User: The target is a nuclear transport factor 2 family protein.

Target sequence: MPTSASDPTRSSAEQVAAFCAALSAGRAADAQVLLAPHVTWWVGGSVPGLSGTREGLEVCDLIENVLAASTDGCLRFTPRSWTVQGSRVALEALVEAELQTGRQYRNEYHFAFTVEQQRITSVRAYLDTEHLRETFAGQEPHTY

Starting minibinder: MSERERLYRTAIRELKEAAEEYLELLEEKYRKQGLSEEEVEKKKEAYKRAMEKYIKKLLEGLKQ

In silico complex, binder last:
């Protein structure tokens, strides 16, 4: 029985869990140290100014900006499901924040992470892009 | 040395090591886009300032 072999799949998932926990606690630096210097972060869709790929230090800026947009400085993750294969970690999660604008951000995500050498090297974030646009782009809330 | 301290020190070292390589890639990209030498220098300085900002934040986080 292999008792000394590291389980890279589990280690990768643990790094992702630590990253989500850091964001949920509003600890930007703790989240940032889990990122590789060359990390890429893609946000799905075509939302101007929000969707697209950020690289390296732009990802650190994204984290700081998103946490600053929240009234309590946190972006709370509620994991739904984990799918792990090698260096790849897929996480379905609810992401929530009350924004400084007074709007509530509450979005169901599918994240695809890649973890190499204990650092996140890539994130693809699939989400409700209409909700992202309405809550972060400064549009008036929908009323009924 | 605590695990948190090791992570911070490793992140700072990796960031410094990656920064020169990234600056070369940015320089190559901007020149291929047709930017002037003045504009390329401005963008390189902006990246250097951002890198210094994050190293400073990591150093502050390490001391806390």

Reply: Every structure and binding effect here is a computed prediction, not a measurement.

User: The first round swaps R4E and Y54F into the binder. R4 forms a salt bridge with target D30, near target R27. Y54 lies against target Q32, L57, C60, D61 and E64, hydrogen-bonding to D61. Does this weaken binding?

Reply: Yes, it is predicted to, so the starting design stays. The variant has no reliable placement. Possibly E4 repels target D30, or F54 misses the hydroxyl that can bond to target D61.

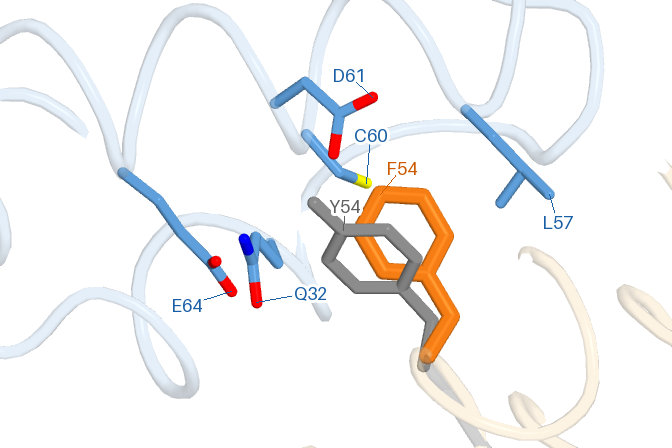
Y54F overlaid on the earlier pose, with the old side chain gray, the new one orange, and target Q32, L57, C60, D61 and E64 blue. Here and below, any dashes link polar atoms that lie close in one sampled model; the text goes by what most predictions agree on, which may be fewer bonds.

User: E14F replaces a salt bridge to target R119, and Y54K replaces that same tyrosine. Would this variant bind better or worse?

Reply: Neither; predicted binding is about the same, and the start stays. F14 rests against target R119. K54 keeps target Q32, L57 and C60, hydrogen-bonds to Q32 and pairs with target E64, perhaps offsetting the lost bonds.

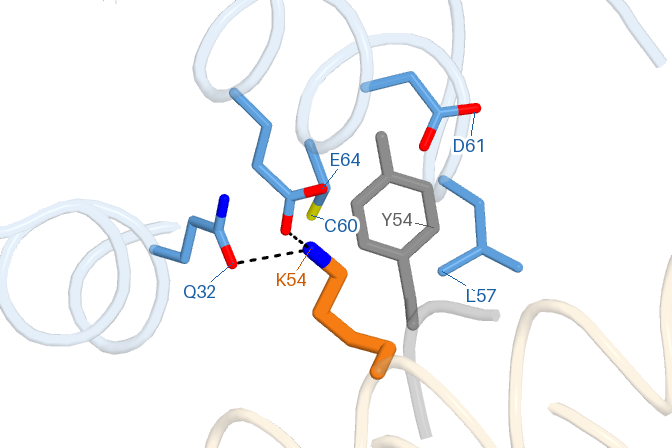
Y54K with target Q32, L57, C60, D61 and E64.

User: Binder A11 touches target V33, while binder K29 has no steady partner. A11L with K29E: keep or toss?

Reply: Toss; predicted binding worsens, with no trustworthy pose. Leucine may be too bulky beside target V33, though K29E could also contribute.

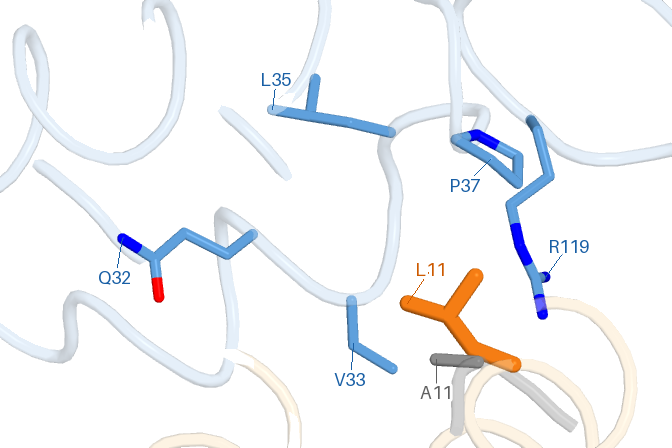
A11L with target Q32, V33, L35, P37 and R119.

User: In the binder's first helix, L15 grazes target P37 and L57, and L25 has no stable contact. Do L15Q and L25R weaken binding?

Reply: No, they greatly strengthen it in the prediction, and both carry forward. Q15 sits against target L57, while R25 hydrogen-bonds to target H38 and forms a salt bridge with target E55. Binder Y22, K57 and L58 gain contacts too. The long, positive arginine plausibly reaches polar partners that leucine cannot use, although neither swap is tested alone.

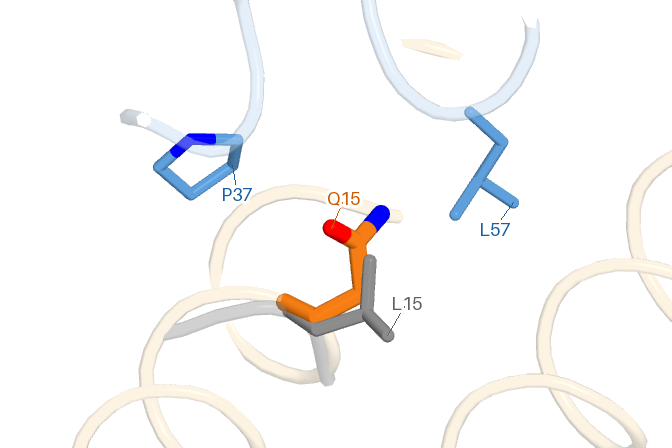
L15Q with target P37 and L57.

User: Next are L7V and Y54H. L7 skims target V33 and R119, and Y54 now rests on target L57 and C60. Better or worse than the best design so far?

Reply: Better, as modelled, so both stay. V7 meets target S6 and V33, and H54 adds target Q32 to the tyrosine's contacts. Binder M51 also gains target L57. The smaller side chains may let both helices settle more closely.

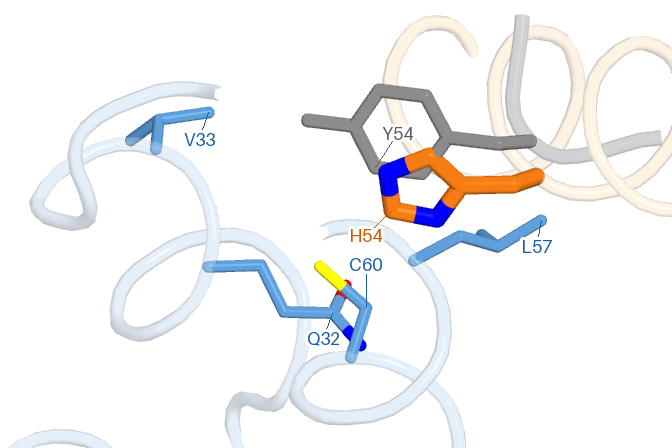
Y54H with target Q32, V33, L57 and C60.

User: Binder E14 pairs with target R119, and binder A18 lies against target P37 and H38. E14D with A18G: keep or toss?

Reply: Keep; predicted binding improves. D14 retains the salt bridge, G18 only brushes the alanine's partners, and binder Q15 gains a hydrogen bond to the backbone of target Q32. Shortening these side chains may draw the first helix nearer.

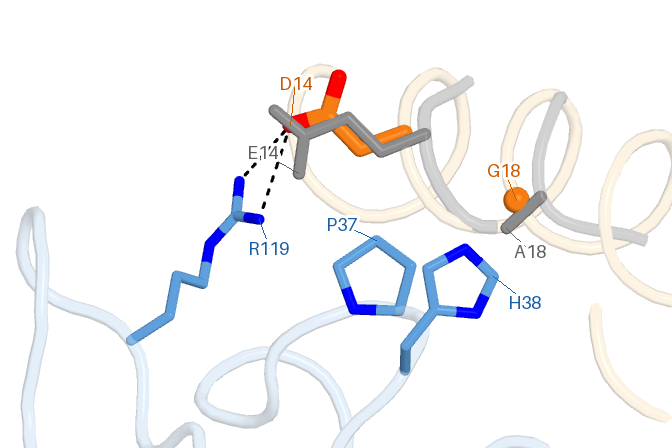
A18G and E14D with target P37, H38 and R119.

User: Binder Y8 covers target A29 and V33 and hydrogen-bonds to target D30's side chain and backbone. Binder R25 pairs with target E55. Do Y8H and R25H weaken binding?

Reply: Yes, the predicted loss is large, and both are dropped. H8 keeps its neighbours but loses the backbone bond, and H25 hardly reaches target E55. Histidine is shorter than either original and mostly uncharged, which may leave it a poor substitute.

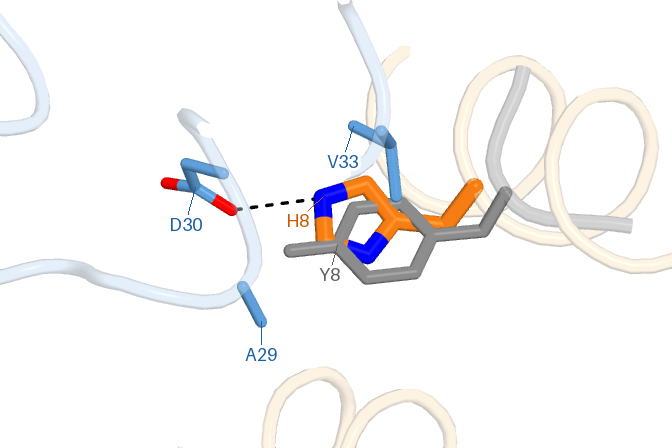
Y8H with target A29, D30 and V33.

User: On the binder's second helix, A50 touches target Y144, and L58 touches target A29 and V33. Would A50T with L58K bind better or worse?

Reply: Worse, by prediction, so neither stays. T50 hydrogen-bonds to target Y144 and K58 to target Q32, but binder Q15 loses its backbone bond. The new bonds may not repay the cost of placing a charge on a hydrophobic patch.

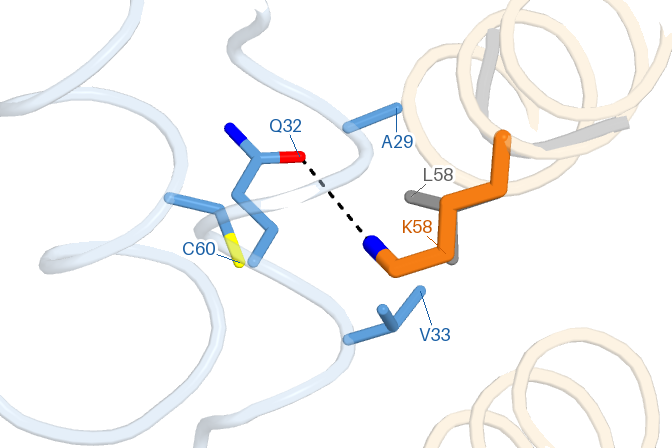
L58K with target A29, Q32, V33 and C60.

User: Binder A11 sits on target V33, and the binder's terminal Q64 grazes target R27. A11V with Q64F: keep or toss?

Reply: Toss; modelled binding worsens. Both positions keep their contacts, but binder Q15 loses its bond to target Q32. The branched valine may prop the helix away from the surface.

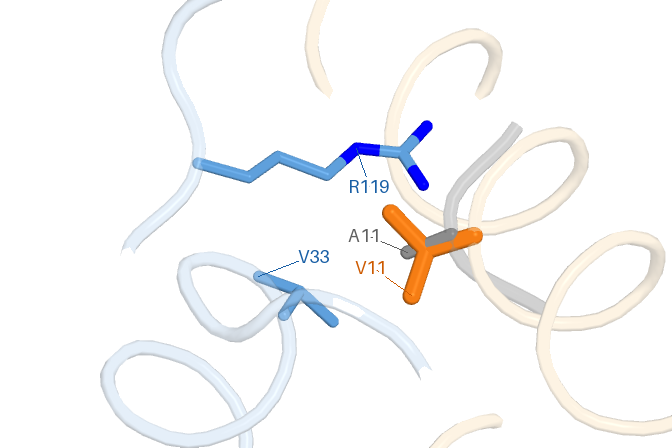
A11V with target V33 and R119.

User: Binder D14 pairs with target R119, and binder L58 covers target A29 and V33. Do D14Y and L58V weaken binding?

Reply: Yes, predicted binding falls sharply, so both go. Y14 lies against target P37 without the salt bridge, and V58 scarcely reaches its patch. Hydrogen bonds from binder Q15 and E21 vanish too. Losing a charge pair and hydrophobic contact together probably loosens both helices.

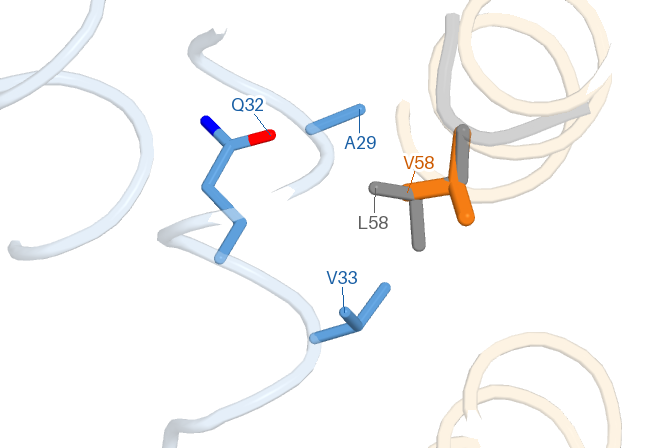
L58V with target A29, Q32 and V33.

User: Y8E replaces the ring on target A29, D30 and V33, and R25I replaces the partner of target E55. Better or worse?

Reply: Far worse in the prediction, and neither is kept. Neither new residue holds a steady contact, and the binder adopts a different pose. Glutamate likely suits the neighbourhood of acidic target D30 poorly, and isoleucine cannot form a salt bridge.

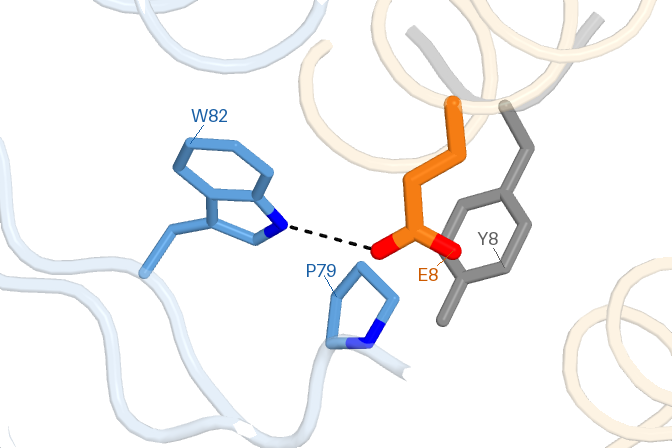
Y8E, with the old binder overlaid on the new pose, beside target P79 and W82.

User: L58V shortens the leucine on target A29 and V33, now alongside Q64L, where glutamine skims target R27. Keep or toss?

Reply: Toss; computed binding worsens. Both new residues make only glancing contact, and binder Q15 loses its backbone bond. Since position 64 changes little, valine's shorter reach is the likelier cause.

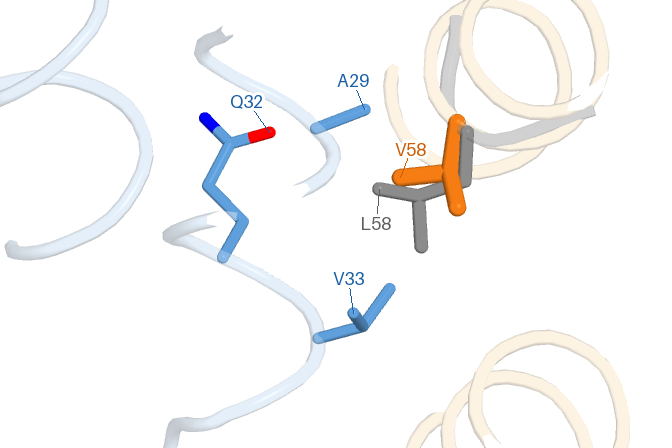
L58V beside target A29, Q32 and V33.

User: Binder V7 touches target V33, and binder R25 pairs with target E55. Do V7L and R25L weaken binding?

Reply: Yes, they are predicted to, and both are discarded. L7 still meets target V33, but L25 finds no steady partner, and binder Q15 and E21 lose hydrogen bonds. The missing salt bridge is a plausible cause, though extra bulk at position 7 may matter.

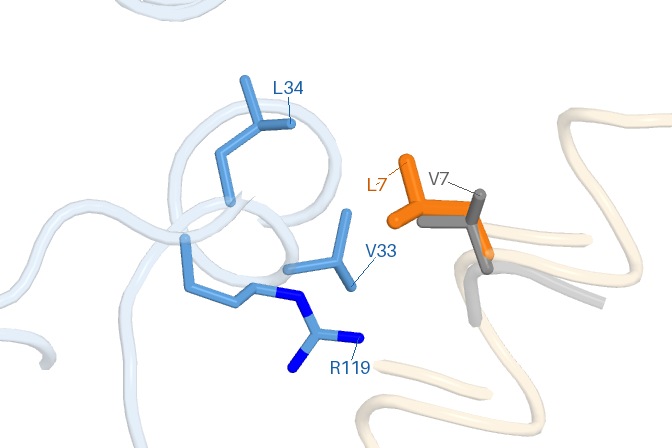
V7L with target V33, L34 and R119.

User: Binder Y8 engages target A29, D30 and V33, and binder Y22 leans on target E55. Would Y8L with Y22P bind better or worse?

Reply: Much worse, as modelled, so neither stays. There is no dependable pose to inspect. Leucine lacks tyrosine's hydrogen-bonding group, and proline may disrupt the first helix.

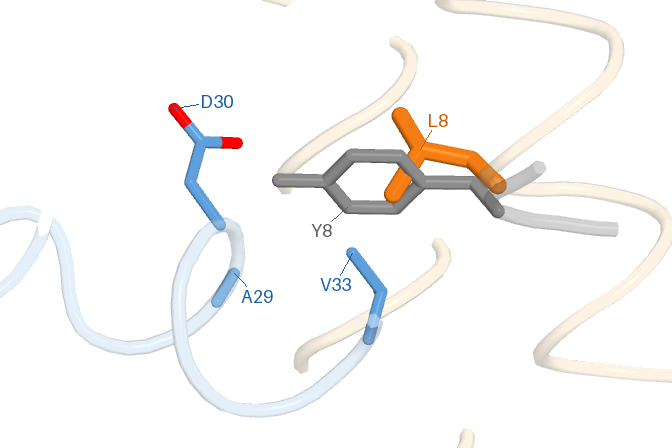
Y8L with target A29, D30 and V33.

User: Binder A11 contacts target V33, and binder Y47 contacts target L57 and Y144. A11R with Y47A: keep or toss?

Reply: Toss; predicted binding worsens greatly. R11 reaches target V33, P37 and the L35 backbone, but puts its positive charge beside target R119. A47 only brushes target L57. Crowding, repulsion and the lost aromatic contact could all contribute.

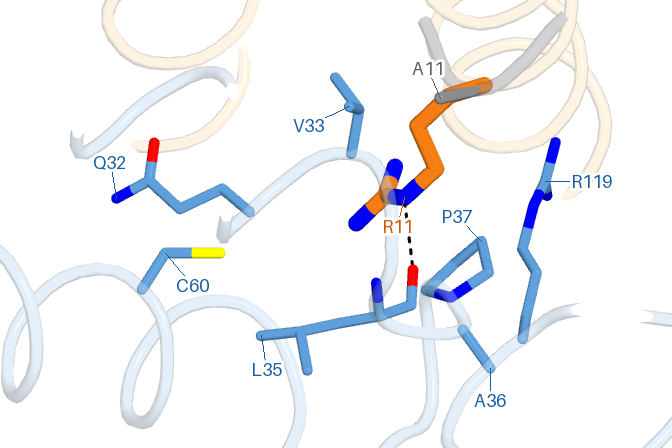
A11R with target V33, L35, P37, R119 and their neighbours.

User: Binder L26 touches target Y144, and binder Q64 grazes target R27. Do L26T and Q64G weaken binding?

Reply: No, predicted binding looks unaffected, and the best design so far stands. Neither new residue has a stable contact, suggesting that the old contacts contribute little.

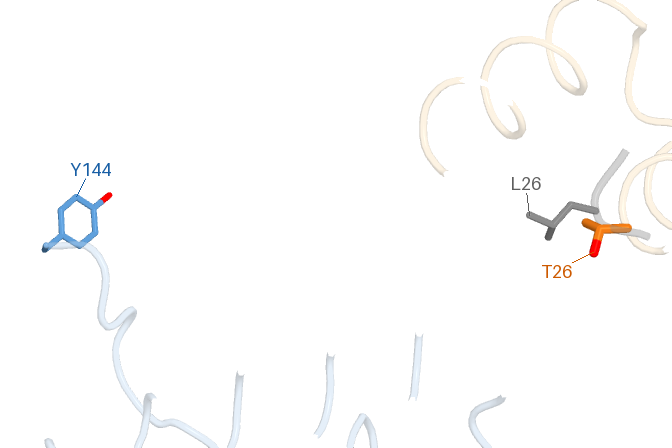
L26T with target Y144.

User: D14E lengthens the partner of target R119, and M51V shortens a residue lying on target L57. Better or worse?

Reply: Worse, by prediction, so both are dropped. E14 keeps the salt bridge and adds target P37, while V51 nearly loses target L57 and binder Q15 loses its backbone bond. The longer acid may shift the helix, or valine may leave a gap.

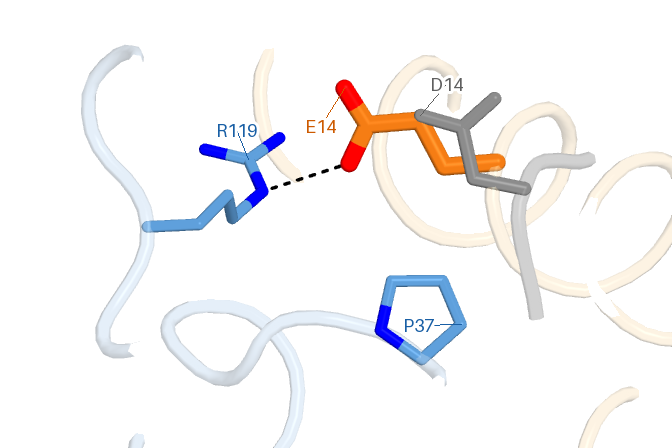
D14E with target P37 and R119.

User: D14N neutralizes the partner of target R119, and L58V trims the leucine on target A29 and V33. Keep or toss?

Reply: Toss; expected binding drops steeply. N14 touches target P37 without a salt bridge, and V58 makes only faint contact. The loss exceeds that of L58V with Q64L, and asparagine is about aspartate's size, so the charge at position 14 probably matters.

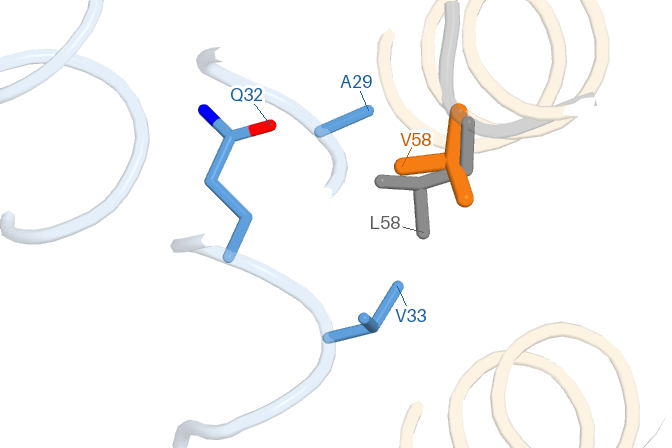
L58V near target A29, Q32 and V33.

User: Binder K29 now hydrogen-bonds to the backbone of target Y144, and binder L58 covers target A29 and V33. Do K29P and L58N weaken binding?

Reply: Yes, severely in the prediction, and neither is kept. No reliable pose emerges. Proline may distort the first helix, while polar asparagine is probably a poor match for the hydrophobic patch.

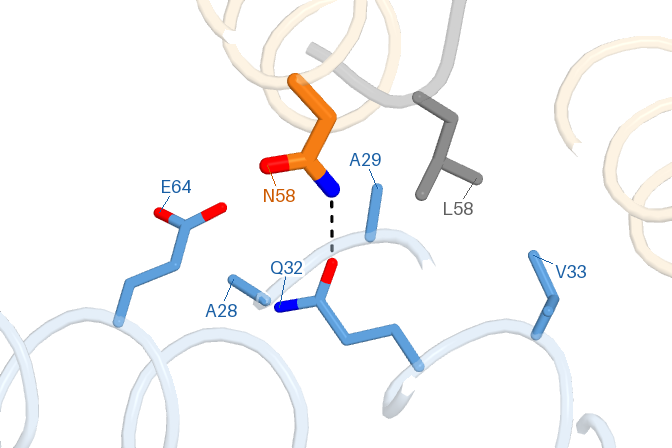
L58N with target A28, A29, Q32, V33 and E64.

User: Which design is best overall?

Reply: The one carrying L7V, E14D, L15Q, A18G, L25R and Y54H. It is predicted to bind far better than the start, with a confidently modelled interface.

Its sequence: MSERERVYRTAIRDQKEGAEEYLERLEEKYRKQGLSEEEVEKKKEAYKRAMEKHIKKLLEGLKQ

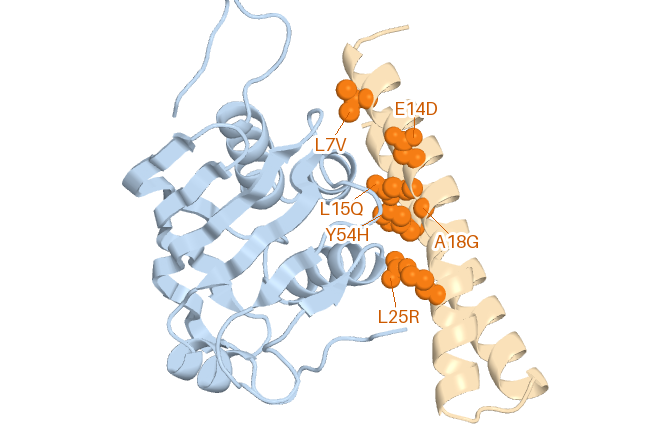
The final complex, with the target pale blue, the binder pale orange, and side chains that differ from the start as orange spheres.

User: What does this target want from a binder?

Reply: The predictions favor hydrophobic contact with target A29, V33 and L57, flanked by matched charges. Because the swaps come in pairs, each position's share is an inference.

On the binder's first helix, they favor Y8, whose ring covers target A29 and V33 while it hydrogen-bonds to target D30. They also favor a short acid at 14 for target R119 and arginine at 25 for target E55. Small residues at 7, 11 and 18 seem to allow a close fit, with binder Q15 bonding to the backbone of target Q32.

On the second helix, they favor side chains long enough to reach the surface: Y47 and M51 against target L57, H54 against target Q32, L57 and C60, and L58 against target A29 and V33. Binder positions 26 and 64 appear to matter less.

The predictions disfavor bulk at 11, replacing the tyrosine at 8, removing the final design's charges at 14 or 25, a shorter or polar residue at 58, and proline within the first helix.